# Replacements in a minibinder against an Anaerolineaceae DNA methyltransferase

The target is a site-specific, adenine-specific DNA methyltransferase from Anaerolineaceae, possibly a single domain of it.

Target sequence: MSPVINRNNYSNQRNSYLRFISTALISLQNGKIANDAFKDICVFIFLTLLEIQKSVRNTIQPWEKRGYWVKADQFRDEWKWVDPILNSIEKKIKSQDWKALSKDIETMKEICKDFPPYQRLQVKNPWEGSWKKWERMKKEAGS

Starting binder sequence: EPIYAEYFRIGHYWDRELGRTIYYPVAAFEDKGKIISLLIRISEEKFEKLKKRFPNAEEGKDPRKITKEEFLSLA

The predicted pose of the binder on its target:
């Protein structure tokens, strides 16, 4: 028997992504953070917001294919908040203006206030290496 | 006789791949007992002009109702 609906549960994906961001944000609160760890967390938040955008697009695409434009529009509008903060964070990572990111971090804390951090993760500090990953992505786009 | 929109909103979002804002008015019209929705992508110039004619349409709350003919002319 096939499942009734299997949409890859993009809603659960987005919830998990916000909880991962919340976990990273709590990591910033737990005392002294090395400068490299701060960069990793900021880039992790950026990369995770990109995944949220992709997840939103994947949810909307089947509706658009069926001509459900109103439904697609309303859902896209619900997640439109991602755009300005994603762009703000990207600009500051590109210019390496790490101090200016504190405003974006505060905005993310407010957004994520209802998304409890994970208490146990299979991967410790999933943000580790995010800065290097971003640099690799930038080099592939530039070459 | 004009056909008026049951729903009309001027949507927009930032497209990272194109590096620009996409403007997409969306409307729903009754057609022979069915509700059919339509979306047209427009330029920023057309968006500013449309916003002047329907100042509350970004929220989907403009008391003016766009006609189907007007909406399709945006294409």
């Amino acid at each position: 028997m096939s499942p009734v609906i299997n949409r890859n549960n993009y809603s659960n994906q987005r919830n998990s992504y916000l909880r991962f961001i919340s976990t990273a944000l709590i990591s910033l609160q737990n005392g002294k953070i090395a400068n490299d760890a701060f960069k990793d967390i900021c880039v992790f938040i950026f990369l995770t917001l990109l995944e949220i955008q992709k997840s939103v697009r994947n949810t909307i695409q089947p509706w658009e294919k069926r001509g459900y434009w109103v439904k697609a529009d309303q859902f896209r509008d619900e997640w439109k908040w991602v755009d300005p903060i994603l762009n703000s964070i990207e600009k500051k990572i590109k210019s390496q203006d790490w101090k200016a990111l504190s405003k974006d971090i505060e905005t993310m804390k407010e957004i994520c206030k209802d998304f409890p951090p994970y208490q146990r993760l299979q991967v410790k500090n999933p943000w580790e290496g995010s800065w290097k990953k971003w640099e690799r992505m930038k080099k592939e786009a530039g070459s | 006789e004009p056909i008026y929109a049951e729903y009309f909103r001027i949507g927009h979002y930032w497209d990272r791949e194109l590096g620009r804002t996409i403007y997409y008015p969306v409307a729903a019209f009754e057609d022979k007992g069915k509700i059919i929705s339509l979306l047209i992508r427009i330029s920023e110039e057309k968006f500013e002009k449309l916003k002047k004619r329907f100042p509350n349409a970004e929220e989907g709350k403009d008391p003016r109702k766009i006609t189907k003919e007007e909406f399709l002319s945006l294409a």

All structures and outcomes here are computed predictions, not experimental measurements.

## p.Trp14Phe and p.Val26Arg

In the binder's first strand, Trp14 lies against and hydrogen-bonds to the target's Asp83 and Asn87. In its second strand, Val26 nestles against the target's Trp69, Val70 and Asp73.

Summary for this pair: a large predicted setback. No reliable bound arrangement emerges, so new contacts cannot be described. Phenylalanine lacks tryptophan's hydrogen-bond donor, and arginine brings bulk and charge to a largely nonpolar patch; either could be responsible. The starting binder remains the parent sequence, on which the next design is built.

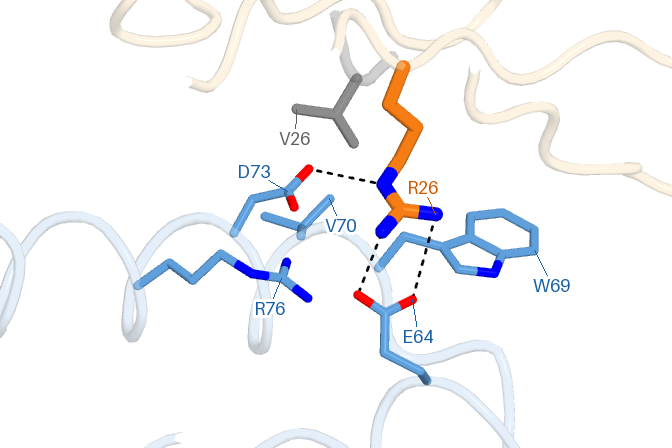
The p.Val26Arg replacement near the target's Trp69, Val70 and Asp73, with the old side chain gray, the new one orange and target residues blue. Throughout, dashed lines are the polar contacts of just the one model drawn; the text counts only contacts that most of the models share.

## p.Leu38Val

Leu38, in the binder's third strand, only grazes the target's Trp69.

The p.Leu38Val variant's predicted affinity is maintained. Valine is just as peripheral, so the shorter side chain probably gives up little. The parent sequence keeps leucine.

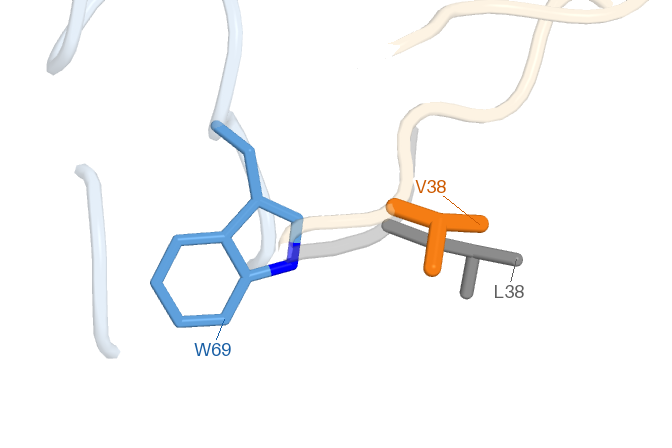
The p.Leu38Val replacement beside the target's Trp69.

## p.His12Leu

The binder's His12, in the first strand, hydrogen-bonds to the target's Lys80 through both backbone and side chain.

With p.His12Leu, the modelled association seems to hold. Leucine makes no lasting contact with the target, which suggests that these bonds are dispensable in the starting binder. The replacement is not adopted.

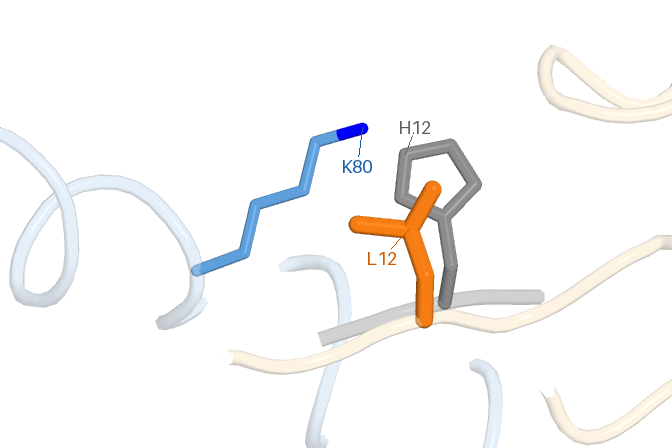
The p.His12Leu replacement near the target's Lys80.

## p.Trp14Tyr and p.Arg16Gly

Binder Trp14 meets the target's Asp83 and Asn87. In the following loop, Arg16 stretches across the target's Leu50 and Leu86 and forms a salt bridge with Glu90.

Summary for these replacements: a predicted improvement. Tyr14 retains the backbone bond to Asp83, rests against Asp83, Leu86 and Asn87, and hydrogen-bonds to Glu90. The backbones of Tyr14 and Gly16 both bond to the target's Gln53, while binder Glu17 gains a salt bridge with target Arg57.

Tyrosine thus takes over some of arginine's partners, and flexible glycine may let the loop settle closer. This design cannot divide the credit, and both replacements enter the parent sequence.

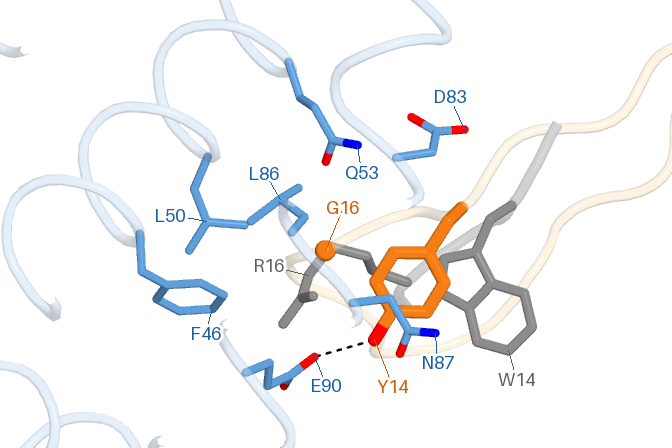
The p.Trp14Tyr and p.Arg16Gly replacements among the target's Leu50, Gln53, Asp83, Leu86, Asn87 and Glu90.

## p.His12Phe

In the new parent sequence, His12 both hydrogen-bonds to and leans against the target's Lys80.

The p.His12Phe variant's predicted affinity decreases sharply. Phenylalanine still touches Lys80 but forms no hydrogen bonds, and binder Tyr14 loses the target's Leu86, Asn87 and Glu90. Since leucine was tolerated, albeit in an earlier parent, the missing Lys80 bonds are an incomplete explanation. The larger ring may dislodge Tyr14. Histidine stays.

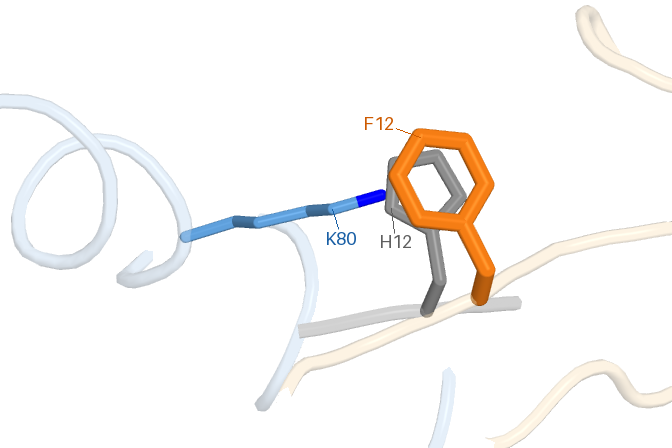
The p.His12Phe replacement next to the target's Lys80.

## p.Leu39Ala

Leu39, in the binder's third strand, sits against the target's Trp69.

With p.Leu39Ala, the modelled association seems to improve. Alanine touches the same tryptophan, so the contacts offer no clear explanation. A methyl group may simply fit the large ring with less crowding. Ala39 joins the parent sequence.

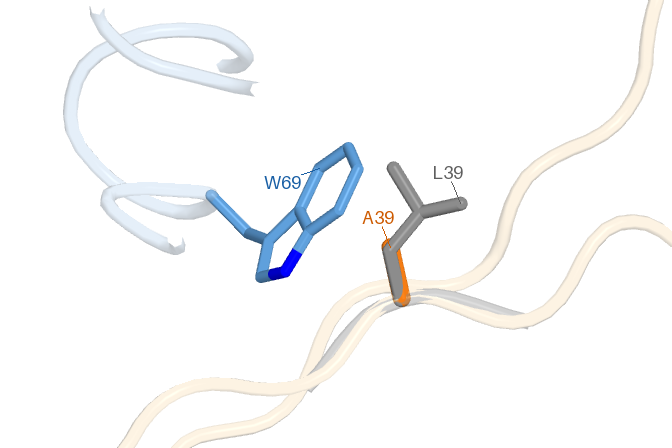
The p.Leu39Ala replacement against the target's Trp69.

## p.Leu38Ile

Next to the new alanine, binder Leu38 still makes only glancing contact with the target's Trp69.

Summary for p.Leu38Ile: a neutral change in the prediction. Isoleucine hardly reaches the ring either, so moving the side chain's branch point seems immaterial. Leucine is retained.

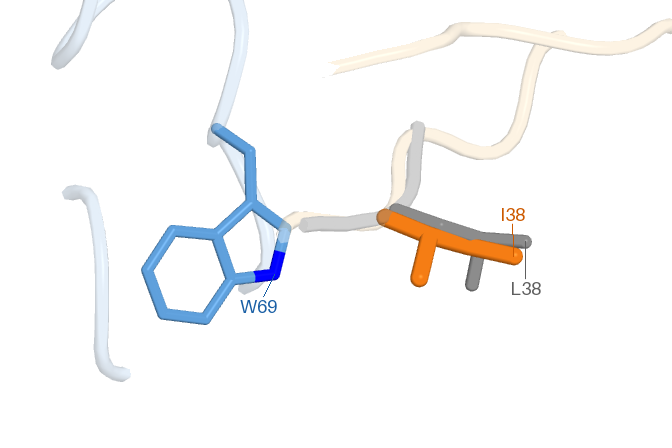
The p.Leu38Ile replacement beside the target's Trp69.

## p.Arg9Gln and p.Glu17Asp

Arg9, in the binder's first strand, forms salt bridges with the target's Asp73 and Asp77. The binder's loop residue Glu17 pairs with target Arg57.

This variant's predicted affinity falls steeply, and no dependable model of the complex is obtained. Glutamine removes a positive charge facing an acidic patch, while aspartate keeps its charge but has less reach. Either or both might matter, and neither is carried forward.

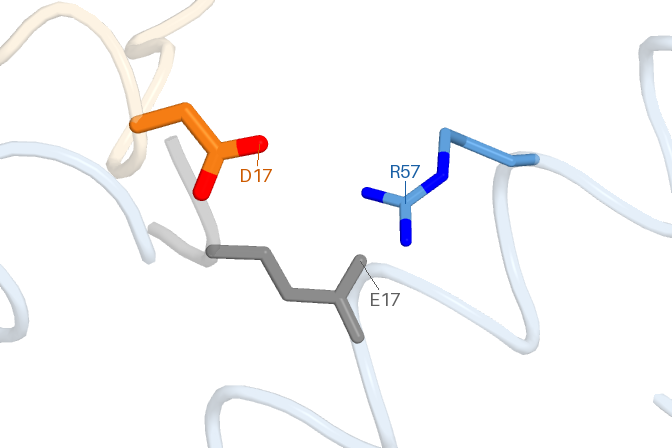
The p.Glu17Asp replacement near the target's Arg57, with the variant laid onto the earlier design's pose.

## p.Leu38Phe

This design places an aromatic ring at binder position 38, where leucine skims the target's Trp69.

With p.Leu38Phe, the computed association appears unchanged. Even this larger side chain only brushes Trp69, suggesting that the position is poorly placed for ring stacking. The parent sequence is unaltered.

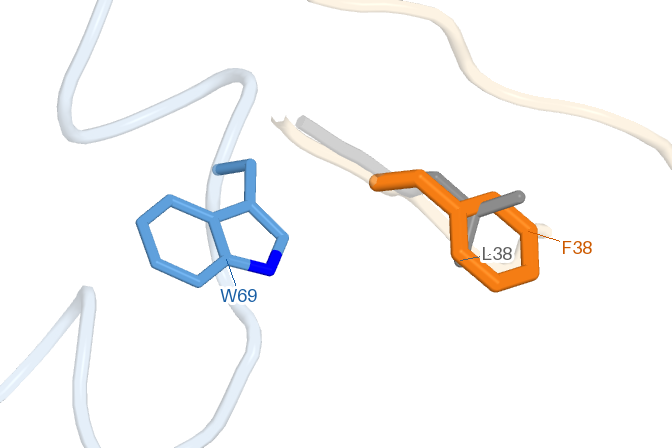
The p.Leu38Phe replacement beside the target's Trp69.

## p.Leu38Gln

Here a polar amide replaces binder Leu38, at the fringe of the target's Trp69.

Summary for p.Leu38Gln: predicted to be neutral. Glutamine makes the same marginal contact. Smaller, aromatic and polar side chains all behave alike, probably because this position contributes little to the interface. Leu38 remains.

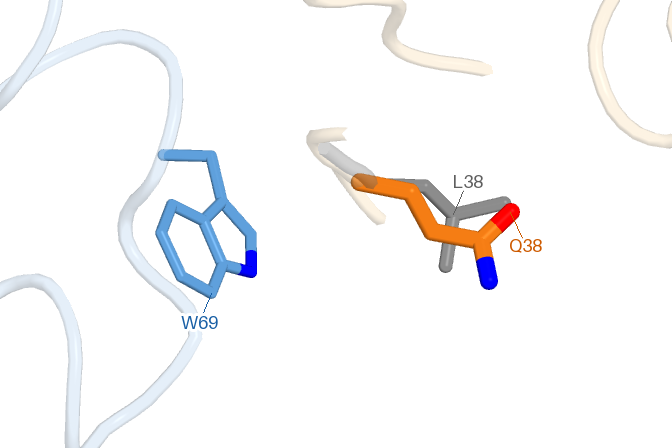
The p.Leu38Gln replacement beside the target's Trp69.

## p.Tyr24Arg

Tyr24, in the binder's second strand, hydrogen-bonds to the target's Asp73 and lies along Asp73 and Arg76.

The p.Tyr24Arg variant's predicted affinity increases. The contacts do not account for this: arginine gives up tyrosine's interactions and sits near the like-charged Arg76, while binder His12 stops leaning on target Lys80. Longer-range attraction to the target's Glu64 or Asp73 is conceivable, but no salt bridge appears. Arg24 becomes part of the parent sequence.

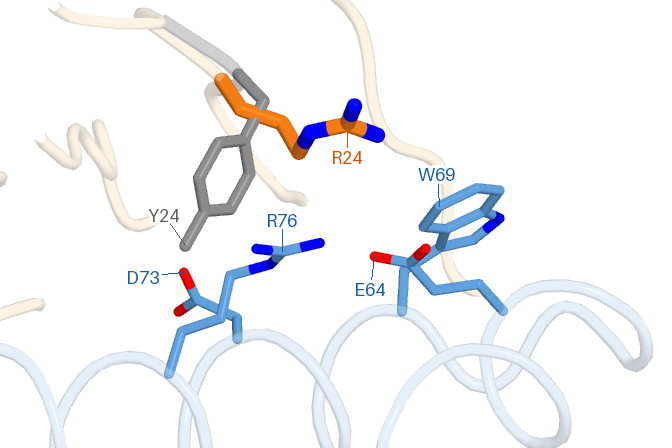
The p.Tyr24Arg replacement amid the target's Glu64, Trp69, Asp73 and Arg76.

## p.Tyr7Gln and p.Gly16Ala

Tyr7, in the binder's first strand, covers the target's Val70 and hydrogen-bonds to Asp73. The backbone of binder Gly16 bonds to target Gln53.

With these replacements, the modelled association seems to deteriorate greatly. Gln7 still touches Val70 but misses the Asp73 bond, and Ala16 only skirts Leu50 and Gln53. Binder Arg9 shifts its packing from Asp77 toward Gln74, and Tyr14 slips off Asn87. New contacts from binder His12 to Lys80 and Arg24 to Trp69 do not compensate.

Losing the ring, stiffening the loop, or both could unsettle the fit. Neither replacement is kept.

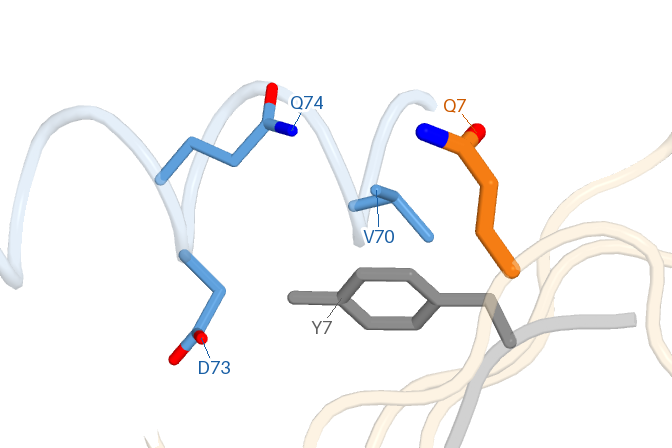
The p.Tyr7Gln replacement near the target's Val70, Asp73 and Gln74.

## p.Arg9Tyr

Binder Arg9 lies across the target's Asp73 and Asp77, pairing with their negative charges.

Summary for p.Arg9Tyr: a major predicted setback. Tyrosine touches Asp73 and hydrogen-bonds to target Lys80, but the salt bridges disappear. Binder Arg24 gains contact with Trp69, while Tyr7 loses its bond to Asp73 and His12 its side-chain bond to Lys80. A bulky, uncharged ring may both suit the acidic patch poorly and disturb its neighbors. Arg9 stays.

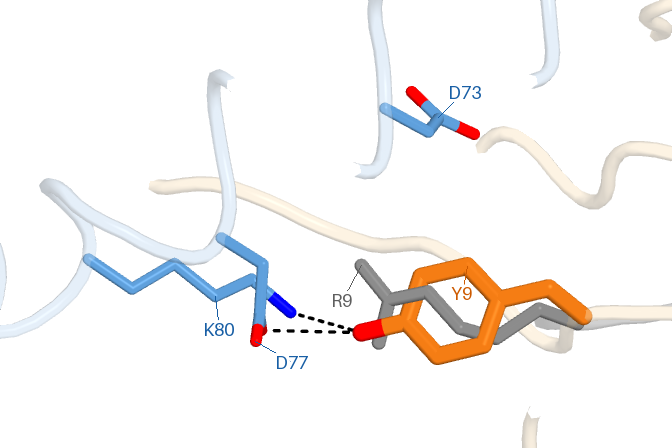
The p.Arg9Tyr replacement among the target's Asp73, Asp77 and Lys80.

## p.Glu17Leu

Glu17, in the binder's loop, forms a salt bridge with the target's Arg57.

The p.Glu17Leu variant's predicted affinity decreases. Leucine cannot pair with arginine and scarcely reaches the target's Leu50 and Gln53, so it apparently sacrifices a charge interaction for little nonpolar contact. The parent sequence keeps glutamate.

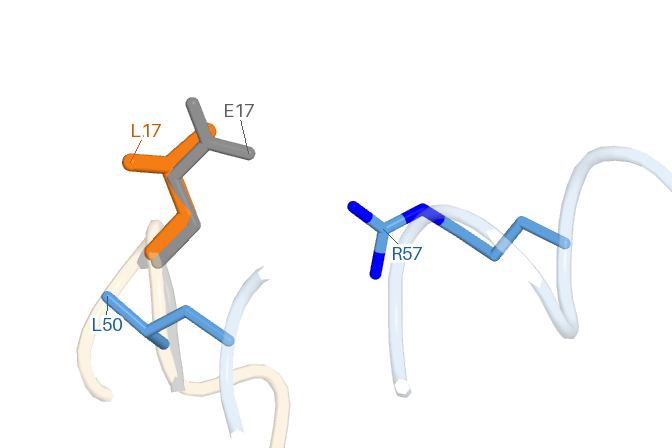
The p.Glu17Leu replacement near the target's Leu50 and Arg57.

## p.His12Asp and p.Tyr14Gln

Binder His12 hydrogen-bonds to the target's Lys80, while Tyr14 spans the target's Gln53, Asp83, Leu86, Asn87 and Glu90.

With this pair, the computed association seems to weaken drastically. Asp12 forms a salt bridge with Lys80. Gln14 keeps the Asp83 contacts and hydrogen-bonds to Asn87, but loses Gln53, Leu86 and Glu90. The missing aromatic ring is a plausible cause, although aspartate's effect cannot be separated from it. Both replacements are dropped.

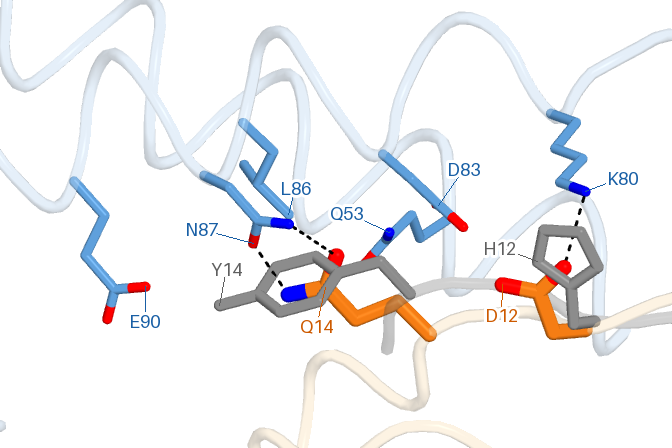
The p.His12Asp and p.Tyr14Gln replacements near the target's Gln53, Lys80, Asp83, Leu86, Asn87 and Glu90.

## p.Gly16Arg

This design restores the binder's original arginine in place of Gly16, whose backbone bonds to the target's Gln53.

Summary for p.Gly16Arg: a predicted setback. Arginine regains the target's Leu50, Leu86 and Glu90 and hydrogen-bonds to Asn87. However, the backbone bonds to Gln53 vanish, binder His12 loses its bonds to target Lys80, and binder Arg9 now lies near that positive lysine.

This single replacement shows that glycine itself is favored in this parent sequence, perhaps because it allows a close backbone approach. Gly16 is retained.

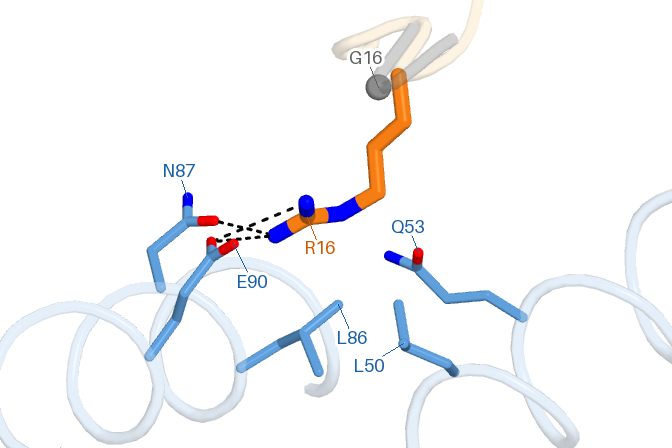
The p.Gly16Arg replacement among the target's Leu50, Gln53, Leu86, Asn87 and Glu90, with the old binder laid onto the new pose.

## p.Arg9His and p.Tyr13Trp

In the binder's first strand, Arg9 bridges the target's Asp73 and Asp77, and Tyr13 rests against target Arg76.

This variant's predicted affinity is maintained. His9 touches and hydrogen-bonds to Asp73, Trp13 keeps the Arg76 contact, and binder His12 again leans on target Lys80. The salt bridges are therefore not indispensable in this combination. Compact histidine may substitute adequately, or tryptophan may offset a loss. The parent sequence stands.

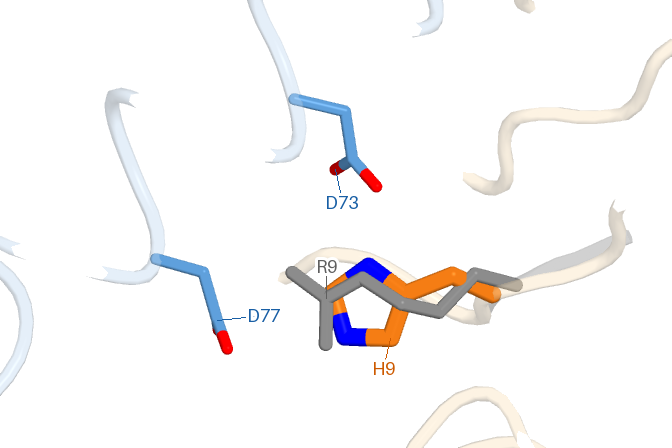
The p.Arg9His replacement near the target's Asp73 and Asp77.

## The resulting binder

The best design carries p.Trp14Tyr, p.Arg16Gly, p.Tyr24Arg and p.Leu39Ala. It is predicted to bind far better than the starting binder, with a confidently modelled interface.

Final binder sequence: EPIYAEYFRIGHYYDGELGRTIYRPVAAFEDKGKIISLAIRISEEKFEKLKKRFPNAEEGKDPRKITKEEFLSLA

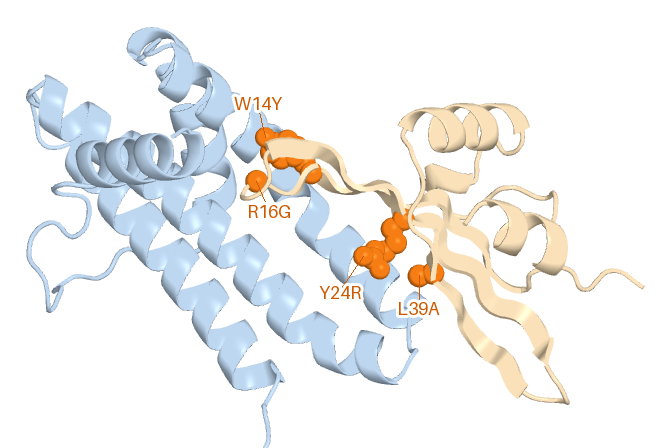
The final complex, with the target pale blue, the binder pale orange and side chains that differ from the start shown as orange spheres.

## What the predictions favor against this target

Around the target's Trp69 and Val70, the predictions favor compact side chains: binder Ala39, alongside Val26 and Ser37, which hydrogen-bonds to the backbone of target Gly67 and Trp69. Position 38 accepts every side chain tried.

At the target's Asp73 and Asp77, the favored partners are hydrogen-bond donors, binder Tyr7 and Arg9. Histidine serves at position 9 when accompanied by Trp13, which, like Tyr13, presents an aromatic face to target Arg76. Arginine is preferred over tyrosine at position 24, for unclear reasons.

From the target's Gln53 across to Glu90, the preferred combination is binder Tyr14, offering a ring and a hydroxyl, with Gly16 bringing the backbone close. Acidic Glu17 pairs with target Arg57, as does binder Asp15 in the final model.

The predictions argue against phenylalanine at binder position 12, tyrosine at 9, arginine at 16 and leucine at 17. Arginine at 26, alanine at 16, aspartate at 12 or 17, phenylalanine at 14 and glutamine at 7, 9 or 14 also deserve caution, though each fared poorly only as part of a pair.